The target is the type III secretion low calcium response chaperone LcrH/SycD.

Target sequence: MAALDPDDPKDEAKLDTLLQRWADGKATLRDVRGYSDEELYAIAKTAYYFFYQGRVSEARTLFQGLYAVNPTDAYFAKALGVVEMAAGNGQGALAAFDVAAKLTPHDPSVYVGRAEVKLAMGQKPQALEDLRRAAAMQPGDDPVVRKAAAMISALSRR

Starting minibinder sequence: MKIFEKLSKSKNPTFSDFEDYMEELKKSGSESPIDNIALLGHIFKFIKNAPEQKKLLKKYFRQFR

This is the structural model for those sequences.
């Protein structure tokens, strides 16, 4: 989208229309400003850098913004789940992983991540359900699929 | 990255606090994509009321096009 002129009444009406479509679930904030994938993924790389340095609050702030701008990107939803859990926000982590699971229902890492949150919240039966789903996925030699199977085995001996 | 760092420490901001953050970002002359994305994320984190979200987003996009 080209830059809007705040003193032009037609640009003001355009902004109102775009934001109403966003509020109605018919557009994303990418549609309002035109954020490129290159720009968003560069910020995601910076957010991961902060996360691996232990700067969880900074990483969380950036992934919240990336998700807000493009909530249909499964990577942003999954990353938000990871950083919300690291920040101690289990409920927010579950909500983010729920979105990621809807967007990529065949990605075992989403279900392993959601199971880890559920275990931390004391929801062992619900976590096992997610782990069984991940463990049943193909290819069976995927390290994440194997991790899910190992987690089930460990939890069964408790 | 100045505003981004302040936002990362902010807790329980009010609507007025977001207006102040937007003014501070404007005065700094920051065109940093990081500061802008962080501000948007902060709005969605703390403002759950859809009409209030729309008001803040309209103000944001009028200022930071």
């Amino acid at each position: 989208m080209a830059a809007l002129d705040p003193d032009d009444p037609k640009d003001e009406a355009k902004l109102d229309t775009l934001l109403q479509r966003w509020a109605d679930g018919k557009a994303t904030l990418r549609d309002v400003r035109g954020y490129s994938d290159e720009e968003l993924y560069a910020i995601a790389k910076t957010a991961y850098y902060f996360f691996y340095q232990g700067r969880v609050s900074e990483a969380r702030t950036l992934f919240q913004g990336l998700y807000a701008v493009n909530p249909t990107d499964a990577y942003f939803a999954k990353a938000l789940g990871v950083v919300e859990m690291a920040a101690g926000n289990g409920q927010g982590a579950l909500a983010a992983f729920d979105v990621a699971a809807k967007l990529t229902p065949h990605d075992p890492s989403v279900y392993v991540g959601r199971a880890e949150v559920k275990l931390a919240m004391g929801q062992k039966p619900q976590a096992l359900e997610d782990l069984r789903r991940a463990a049943a996925m193909q290819p069976g030699d995927d390290p994440v699929v194997r991790k899910a199977a190992a987690m089930i085995s460990a939890l069964s001996r408790r | 990255m100045k505003i981004f760092e302040k936002l990362s420490k902010s807790k329980n901001p009010t609507f007025s606090d977001f207006e102040d953050y937007m003014e501070e970002l404007k005065k700094s002359g920051s065109e940093s994509p990081i500061d802008n994305i962080a501000l948007l994320g902060h709005i969605f984190k703390f403002i759950k009321n859809a009409p209030e979200q729309k008001k803040l987003l309209k103000k944001y996009f009028r200022q930071f096009r």

All structures described here are computer models of the binder with its target, and every binding outcome is a prediction drawn from them, not a measurement.

The first mutant changes the binder from A to H at position 38, K to A at position 45 and F to M at position 61. In the third helix, A38 grazes target T61 and L62, while K45 lies against target Q64, near the like charge of R60. F61, in the fourth helix, sits among target L15, L19, L29, V32 and R33. The combination is predicted to weaken binding greatly, and the starting design remains the running best. No reliable bound arrangement emerges, so there are no new contacts to interpret. Histidine may be too bulky for the space that alanine occupies, but any of the mutations could be responsible.

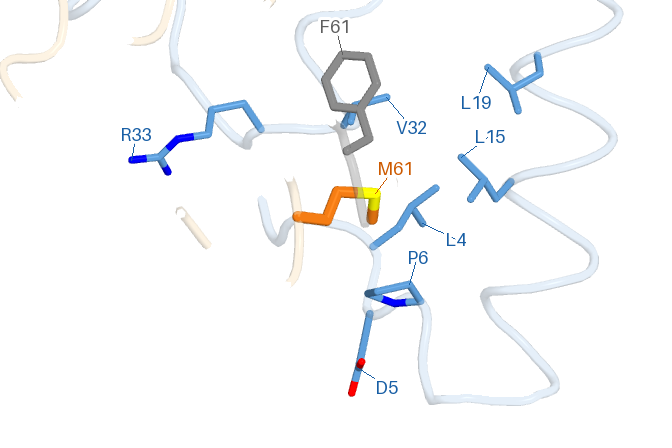
F to M at binder position 61 near target L15, L19, V32 and R33, with the old side chain gray, the new one orange and target residues blue. The close-ups each come from a single predicted structure, whose polar contacts are dashed; the text counts only contacts that most of the models share.

The second mutant carries F to L at position 4, S to N at position 8 and R to E at position 65. In the binder's first helix, F4 rests on target F50, E58 and L62, and S8 makes a backbone hydrogen bond to target S57. The terminal R65 lies along target L4, D5 and P6, hydrogen bonding to the backbone of L4. These changes are predicted to be neutral and are not kept. Leucine covers much the same patch, exchanging target L62 for T61, and asparagine hydrogen bonds to target S57 and E58. Glutamate still touches target D5 and P6, and tolerance of this charge reversal suggests that the binder's tail contributes little.

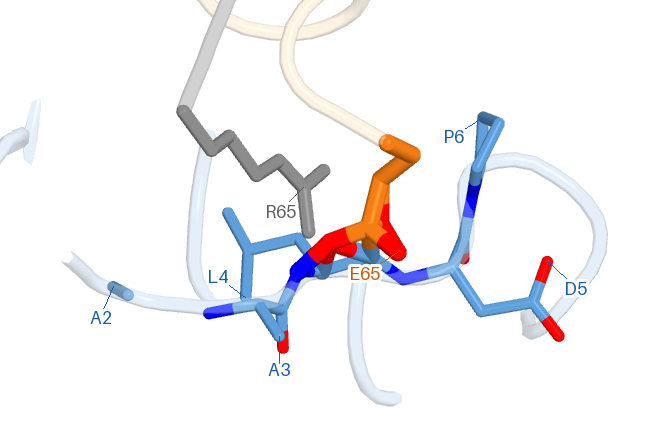
R to E at binder position 65 beside target L4, D5 and P6, with the old binder superimposed on the new pose.

The third mutant pairs F to L at position 4 with F to K at position 61, replacing the rings that contact target F50 and L62 at one site and L15, L19, L29 and V32 at the other. Predicted binding is essentially unchanged, so the running best stands. Binder L4 keeps the old contacts and adds target T61. K61 retains only target L15 but forms a salt bridge with E12, while binder R62 switches from that glutamate to target D7. The new charge pairing may offset the lost hydrophobic packing.

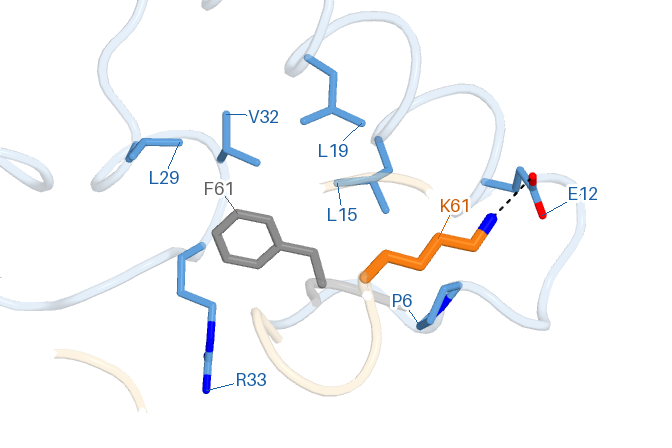
F to K at binder position 61, with target E12, L15, L19, L29 and V32.

Next come P to S at position 33 and F to Y at position 61. Binder P33 touches target E39 and I43 from the third helix, and F61 occupies its leucine-rich patch. This mutant is predicted to be harmless but offers no gain, and it is set aside. Serine hydrogen bonds to target E39 and leaves I43, while tyrosine contacts target L4, L15 and V32. Its hydroxyl may steer the ring away from target L19 and L29, at little apparent net cost.

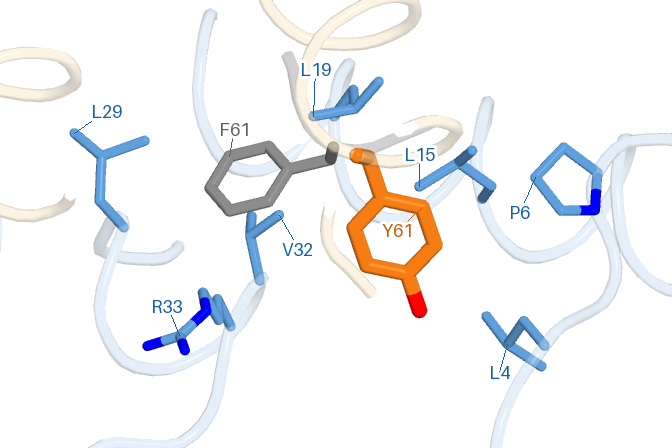
F to Y at binder position 61, with target L4, L15, L19, L29 and V32.

The fifth mutant combines K to N at position 54, Y to A at position 60 and R to F at position 65. Each original binder residue makes a hydrogen bond to the target: K54 to Q20, Y60 to R33 and R65 to the backbone of L4. K54 also leans on target L19. The mutations are predicted to be strongly deleterious and are dropped. The model cannot place this binder with confidence. Removing several polar anchors together is a plausible cause, as is losing the bulk of Y60, although their separate effects are unknown.

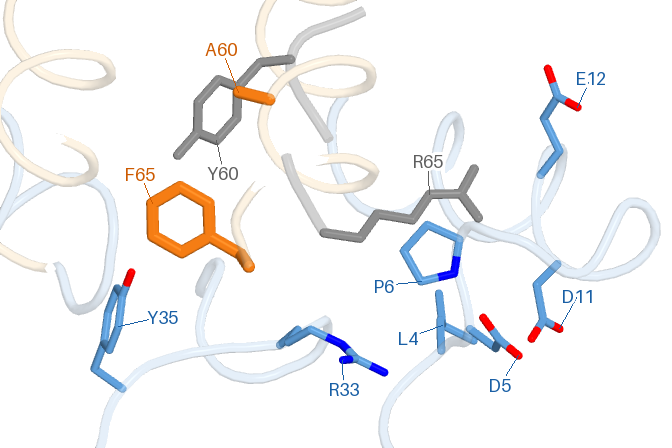
R to F at binder position 65 and Y to A at position 60, with target L4, D5, P6 and R33.

In the sixth mutant, F to L at position 61 accompanies R to K at position 65, altering the binder's contacts with the target's leucine-rich patch and with its L4 to P6 stretch. Binding is predicted to stay about the same, and the starting design is retained. L61 now touches target L4, P6 and V32, and K65 forms a salt bridge with target D7. Binder K54 and L57 lose target Q20 and W22, respectively, while binder I37 gains target L40 and V69. The interface seems to redistribute its contacts without improving overall.

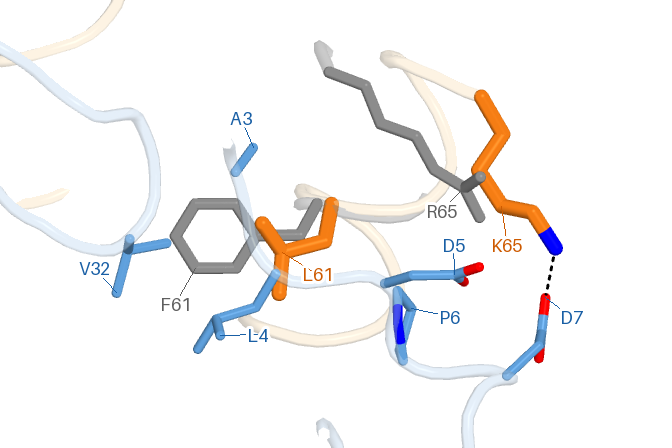
F to L at binder position 61 and R to K at position 65 near target L4, P6, D7 and V32, with the old binder superimposed on the new pose.

The seventh mutant has F to L at position 4 and A to I at position 50. Binder F4 lies on target F50, E58 and L62, whereas A50, in the fourth helix, has no consistent partner on the target. The pair is predicted to strengthen binding greatly, and this mutant becomes the running best. L4 again adds target T61, and I50 reaches target W22 and A23, plausibly covering nonpolar surface that alanine is too short to meet. The earlier neutral mutants containing L4 make isoleucine a tempting explanation, but they carry other changes, so neither mutation can be credited alone.

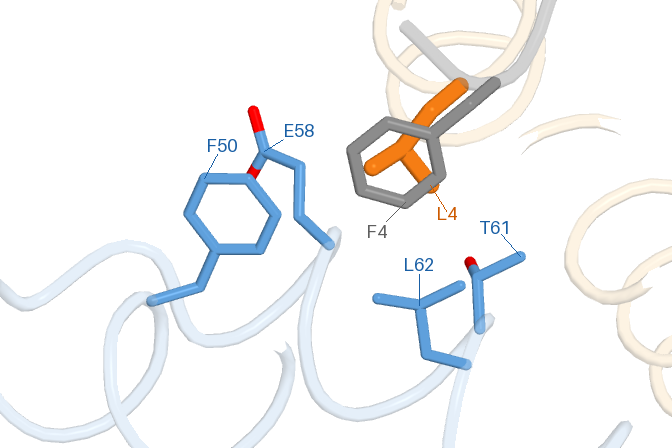
F to L at binder position 4, with target F50, E58, T61 and L62.

On this background, the eighth mutant introduces I to Q at position 34, F to D at position 44 and K to L at position 58. In the binder's third helix, I34 contacts target T46 and L62, and F44 contacts target W22, L29 and A68. In the fourth, K58 forms a salt bridge with target D16 and touches L19. The result is predicted to be very harmful, and none of the mutations is kept. Q34 retains only target L62, D44 only A68, and L58 only L19. Placing a carboxylate against a hydrophobic patch is probably costly, and the lost salt bridge may add to the penalty.

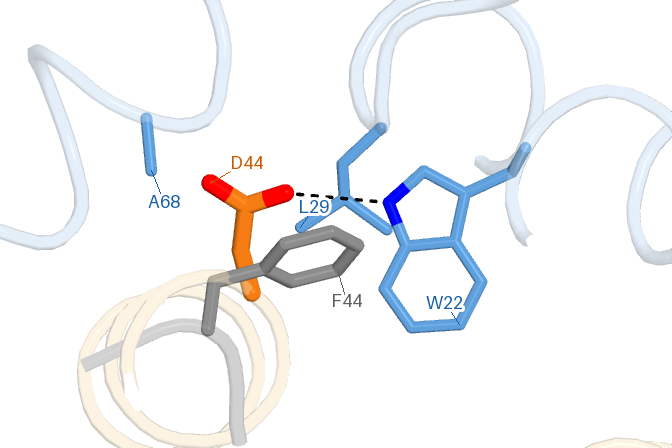
F to D at binder position 44 near target W22, L29 and A68, with the old binder superimposed on the new pose.

The ninth mutant makes the changes L to P at position 4 and F to Y at position 64. Binder L4 nestles against target F50, E58, T61 and L62, while F64, in the tail, only brushes target R33. Together they are predicted to weaken binding, leaving the running best in place. Y64 remains peripheral, but P4 has no lasting target contact, and binder S8 loses target S57 and E58. Proline lacks a backbone amide hydrogen and may distort the start of the helix, a loss that new contacts from binder M1 apparently cannot repair.

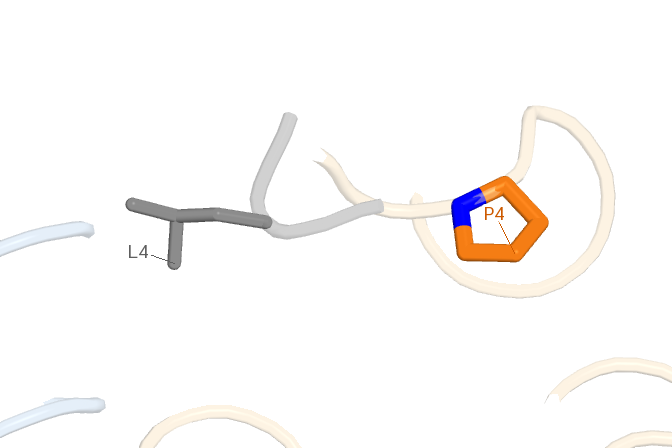
L to P at binder position 4, with the old binder superimposed on the new pose and no target residue near enough to be drawn.

The tenth mutant brings together K to T at position 2, I to E at position 34 and F to V at position 44. Binder K2 makes no regular target contact, I34 rests on target T46 and L62, and F44 meets target W22, L29 and A68. This set is predicted to be beneficial, and all three mutations pass into the new running best. T2 stays out of the interface, E34 keeps both partners and adds a hydrogen bond to target T46, and V44 holds target W22 and A68. Binder I37 gains target V69 and binder H42 gains target T61, although binder I50 loses target A23. A smaller nonpolar residue at 44 may let the third helix settle closer, but its effect cannot be separated from that of the new hydrogen bond.

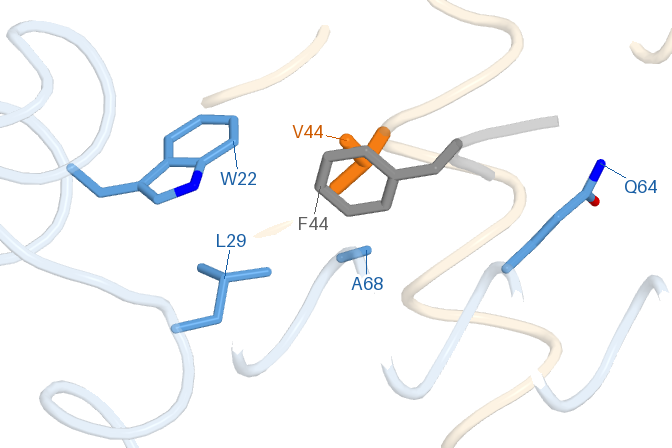
F to V at binder position 44, with target W22, L29, Q64 and A68.

The eleventh mutant alters the fourth helix with L to I at position 57 and F to L at position 61. Binder L57 touches target L19, W22 and L29, next to the patch under F61. The predicted effect is neutral, and the mutations are not adopted. I57 preserves the same partners, as suits a residue of equal size and similar chemistry. L61 keeps only target L15 and R33, suggesting that the ring's full reach is dispensable here.

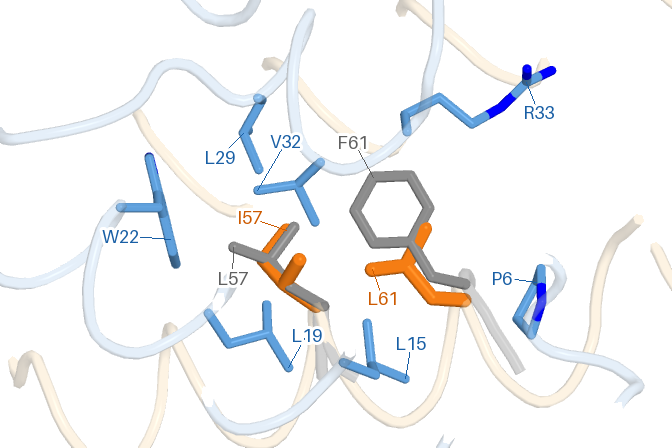
F to L at binder position 61 and L to I at position 57, with target L15, L19, W22, L29 and R33.

The twelfth mutant contains L to M at position 4, F to V at position 64 and R to H at position 65. Binder L4 occupies the patch around target F50, while F64 skims target M1 and R65 lies on target M1 and P6. These substitutions are predicted to be harmless, with no advantage over the running best. Methionine keeps target F50, E58 and L62, probably because it supplies comparable nonpolar bulk. V64 and H65 make little or no contact, again pointing to a minor role for the tail.

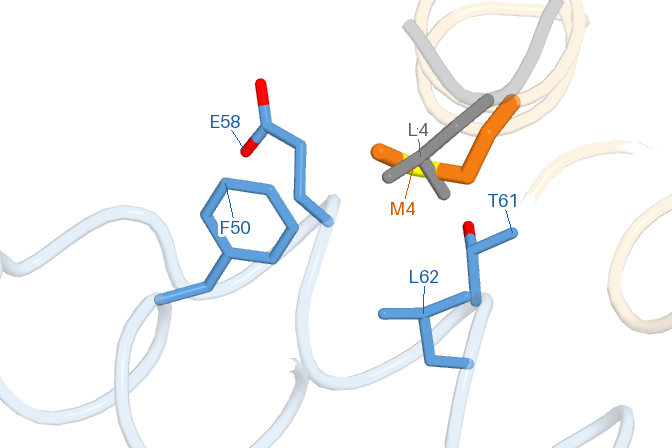
L to M at binder position 4, with target F50, E58, T61 and L62.

In the thirteenth mutant, L to A at position 4 joins E to Y at position 34 and R to Y at position 62. The original binder residues provide, in turn, packing around target F50, the hydrogen bond to target T46 and a salt bridge with target E12. Binding is predicted to weaken sharply, and the mutant is discarded. Y34 still hydrogen bonds to target T46, but A4 only grazes target T61, and Y62 trades the salt bridge for contact with target P6 and L15. The uncovered patch at position 4 and the missing charge pair are both likely contributors.

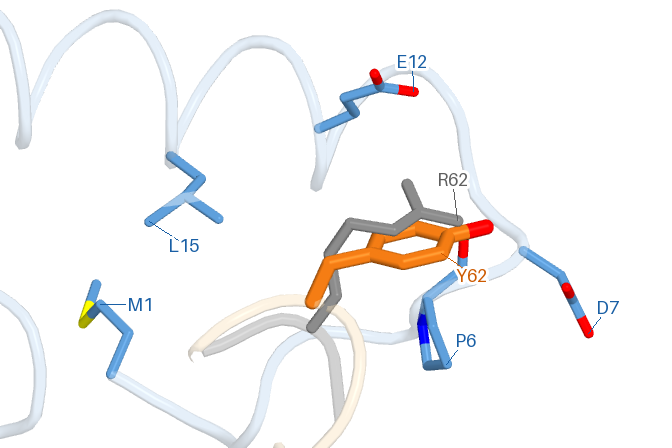
R to Y at binder position 62, with target P6, E12 and L15.

The fourteenth mutant couples Q to F at position 53 with F to K at position 61. Both lie in the binder's fourth helix, with Q53 against target W22 and F61 against target L15, L19, L29, V32 and R33. This pairing is predicted to be highly deleterious and is not carried forward. No dependable complex is obtained. Because lysine at 61 is tolerated in the third mutant, suspicion falls on the added ring beside target W22, although the two backgrounds differ.

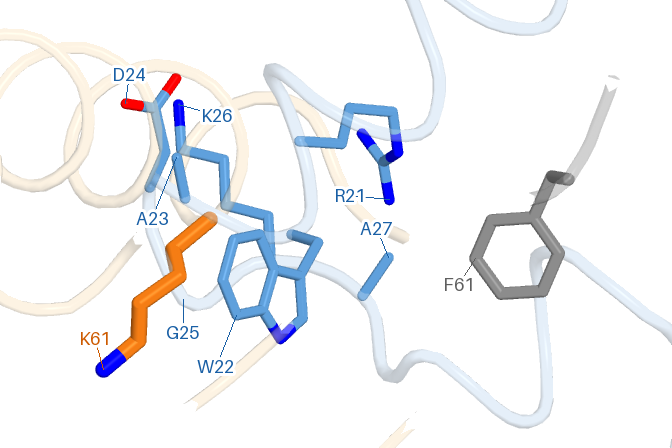
F to K at binder position 61, with the mutant superimposed on the earlier design's pose and target W22, A23 and D24 among the residues drawn.

The fifteenth mutant consists of L to M at position 40, Q to D at position 53 and F to H at position 64. Binder L40 contacts target Y35 from the third helix, Q53 lies on target W22, and F64 has only glancing contact with target M1. A large loss of binding is predicted, so the running best is unchanged. The binder's placement is again uncertain, and contacts cannot explain the result. Aspartate is short, charged and unfavorable in helices, so it may substitute poorly for glutamine, but the other mutations cannot be excluded.

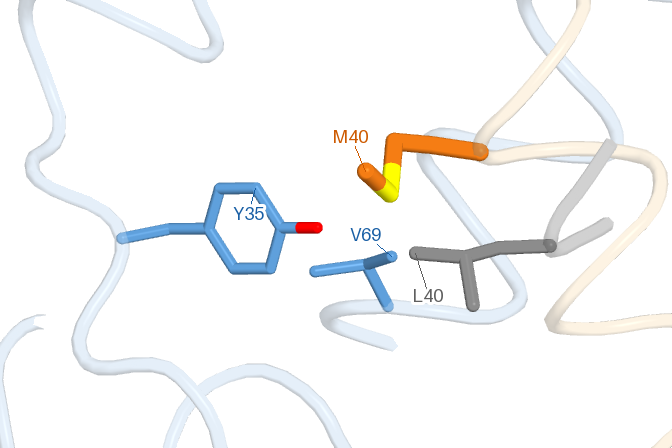
L to M at binder position 40 near target Y35 and V69, with the mutant superimposed on the earlier design's pose.

The sixteenth mutant enlarges two binder side chains, through L to F at position 40 and F to W at position 61. The original residues contact target Y35 and the leucine-rich patch, respectively. These mutations are predicted to be severely harmful and are left behind. F40 scarcely reaches target Y35, and W61 contacts only target P6 and L15. Binder V44 also loses target W22, binder L57 loses target L29, and binder R62 moves from target E12 to D7. The larger rings may fit poorly enough to pull their neighbors off the target.

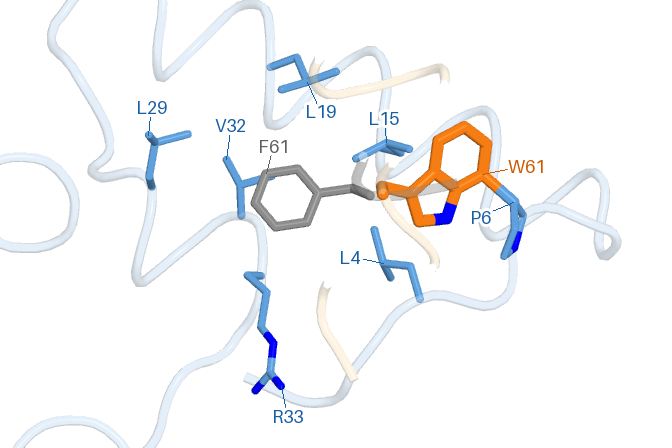
F to W at binder position 61, with target P6, L15, L19, L29 and V32.

The seventeenth mutant combines K to I at position 54, F to L at position 61 and R to K at position 65. Binder K54 hydrogen bonds to target Q20 and touches A23, F61 covers its usual patch, and R65 rests on target M1 and P6. The changes are predicted to be neutral and are not retained. I54 contacts target L19, L61 keeps target L15, L19 and R33, and K65 has no stable partner. Nonpolar packing at 54 may compensate for the lost hydrogen bond.

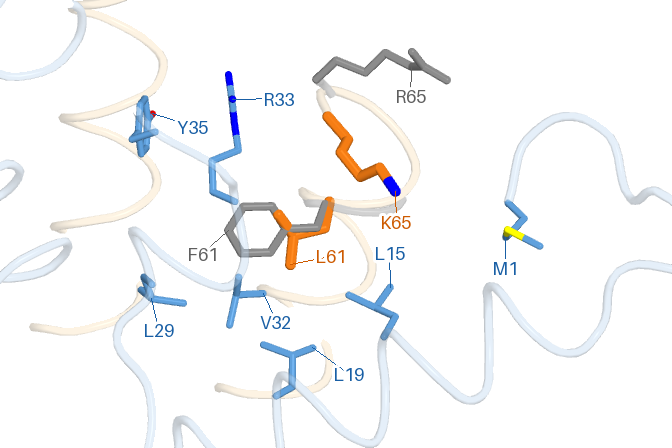
F to L at binder position 61 and R to K at position 65, with target M1, L15, L19 and R33.

The best design overall is the tenth mutant, which is predicted to bind far more strongly than the starting design and has a confidently modeled interface. It carries K to T at position 2, F to L at position 4, I to E at position 34, F to V at position 44 and A to I at position 50.

Final sequence: MTILEKLSKSKNPTFSDFEDYMEELKKSGSESPEDNIALLGHIVKFIKNIPEQKKLLKKYFRQFR

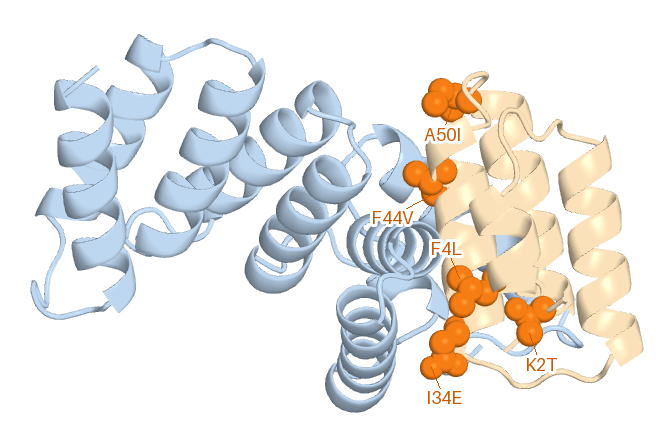
The whole final complex, with the target pale blue, the binder pale orange and the side chains that differ from the start as orange spheres.

For this target, the predictions favor a binder with moderately sized nonpolar side chains at several separate patches. Position 4 suits leucine, methionine or phenylalanine against target F50 and L62. Along the third helix, the favored design places I37 among target Y35, I43, L66 and V69, L40 on target Y35, and V44 on target W22 and A68, with E34 hydrogen bonding to target T46. Isoleucine at 50 accompanies the largest predicted gain, although its direct contacts are not prominent in the final model.

Along the fourth helix, the predictions favor keeping Q53 beside target W22, leucine or isoleucine at 57, and phenylalanine or leucine at 61 against the target's leucine-rich patch. Positive charges at binder positions 58 and 62 complement target E12 and D16, whereas positions 64 and 65 accept varied side chains. The substitutions to avoid, with the caution that each appears only alongside other mutations, are proline or alanine at 4, histidine at 38, methionine or phenylalanine at 40, aspartate at 44, phenylalanine or aspartate at 53, alanine at 60, tryptophan at 61 and uncharged residues at 58 or 62.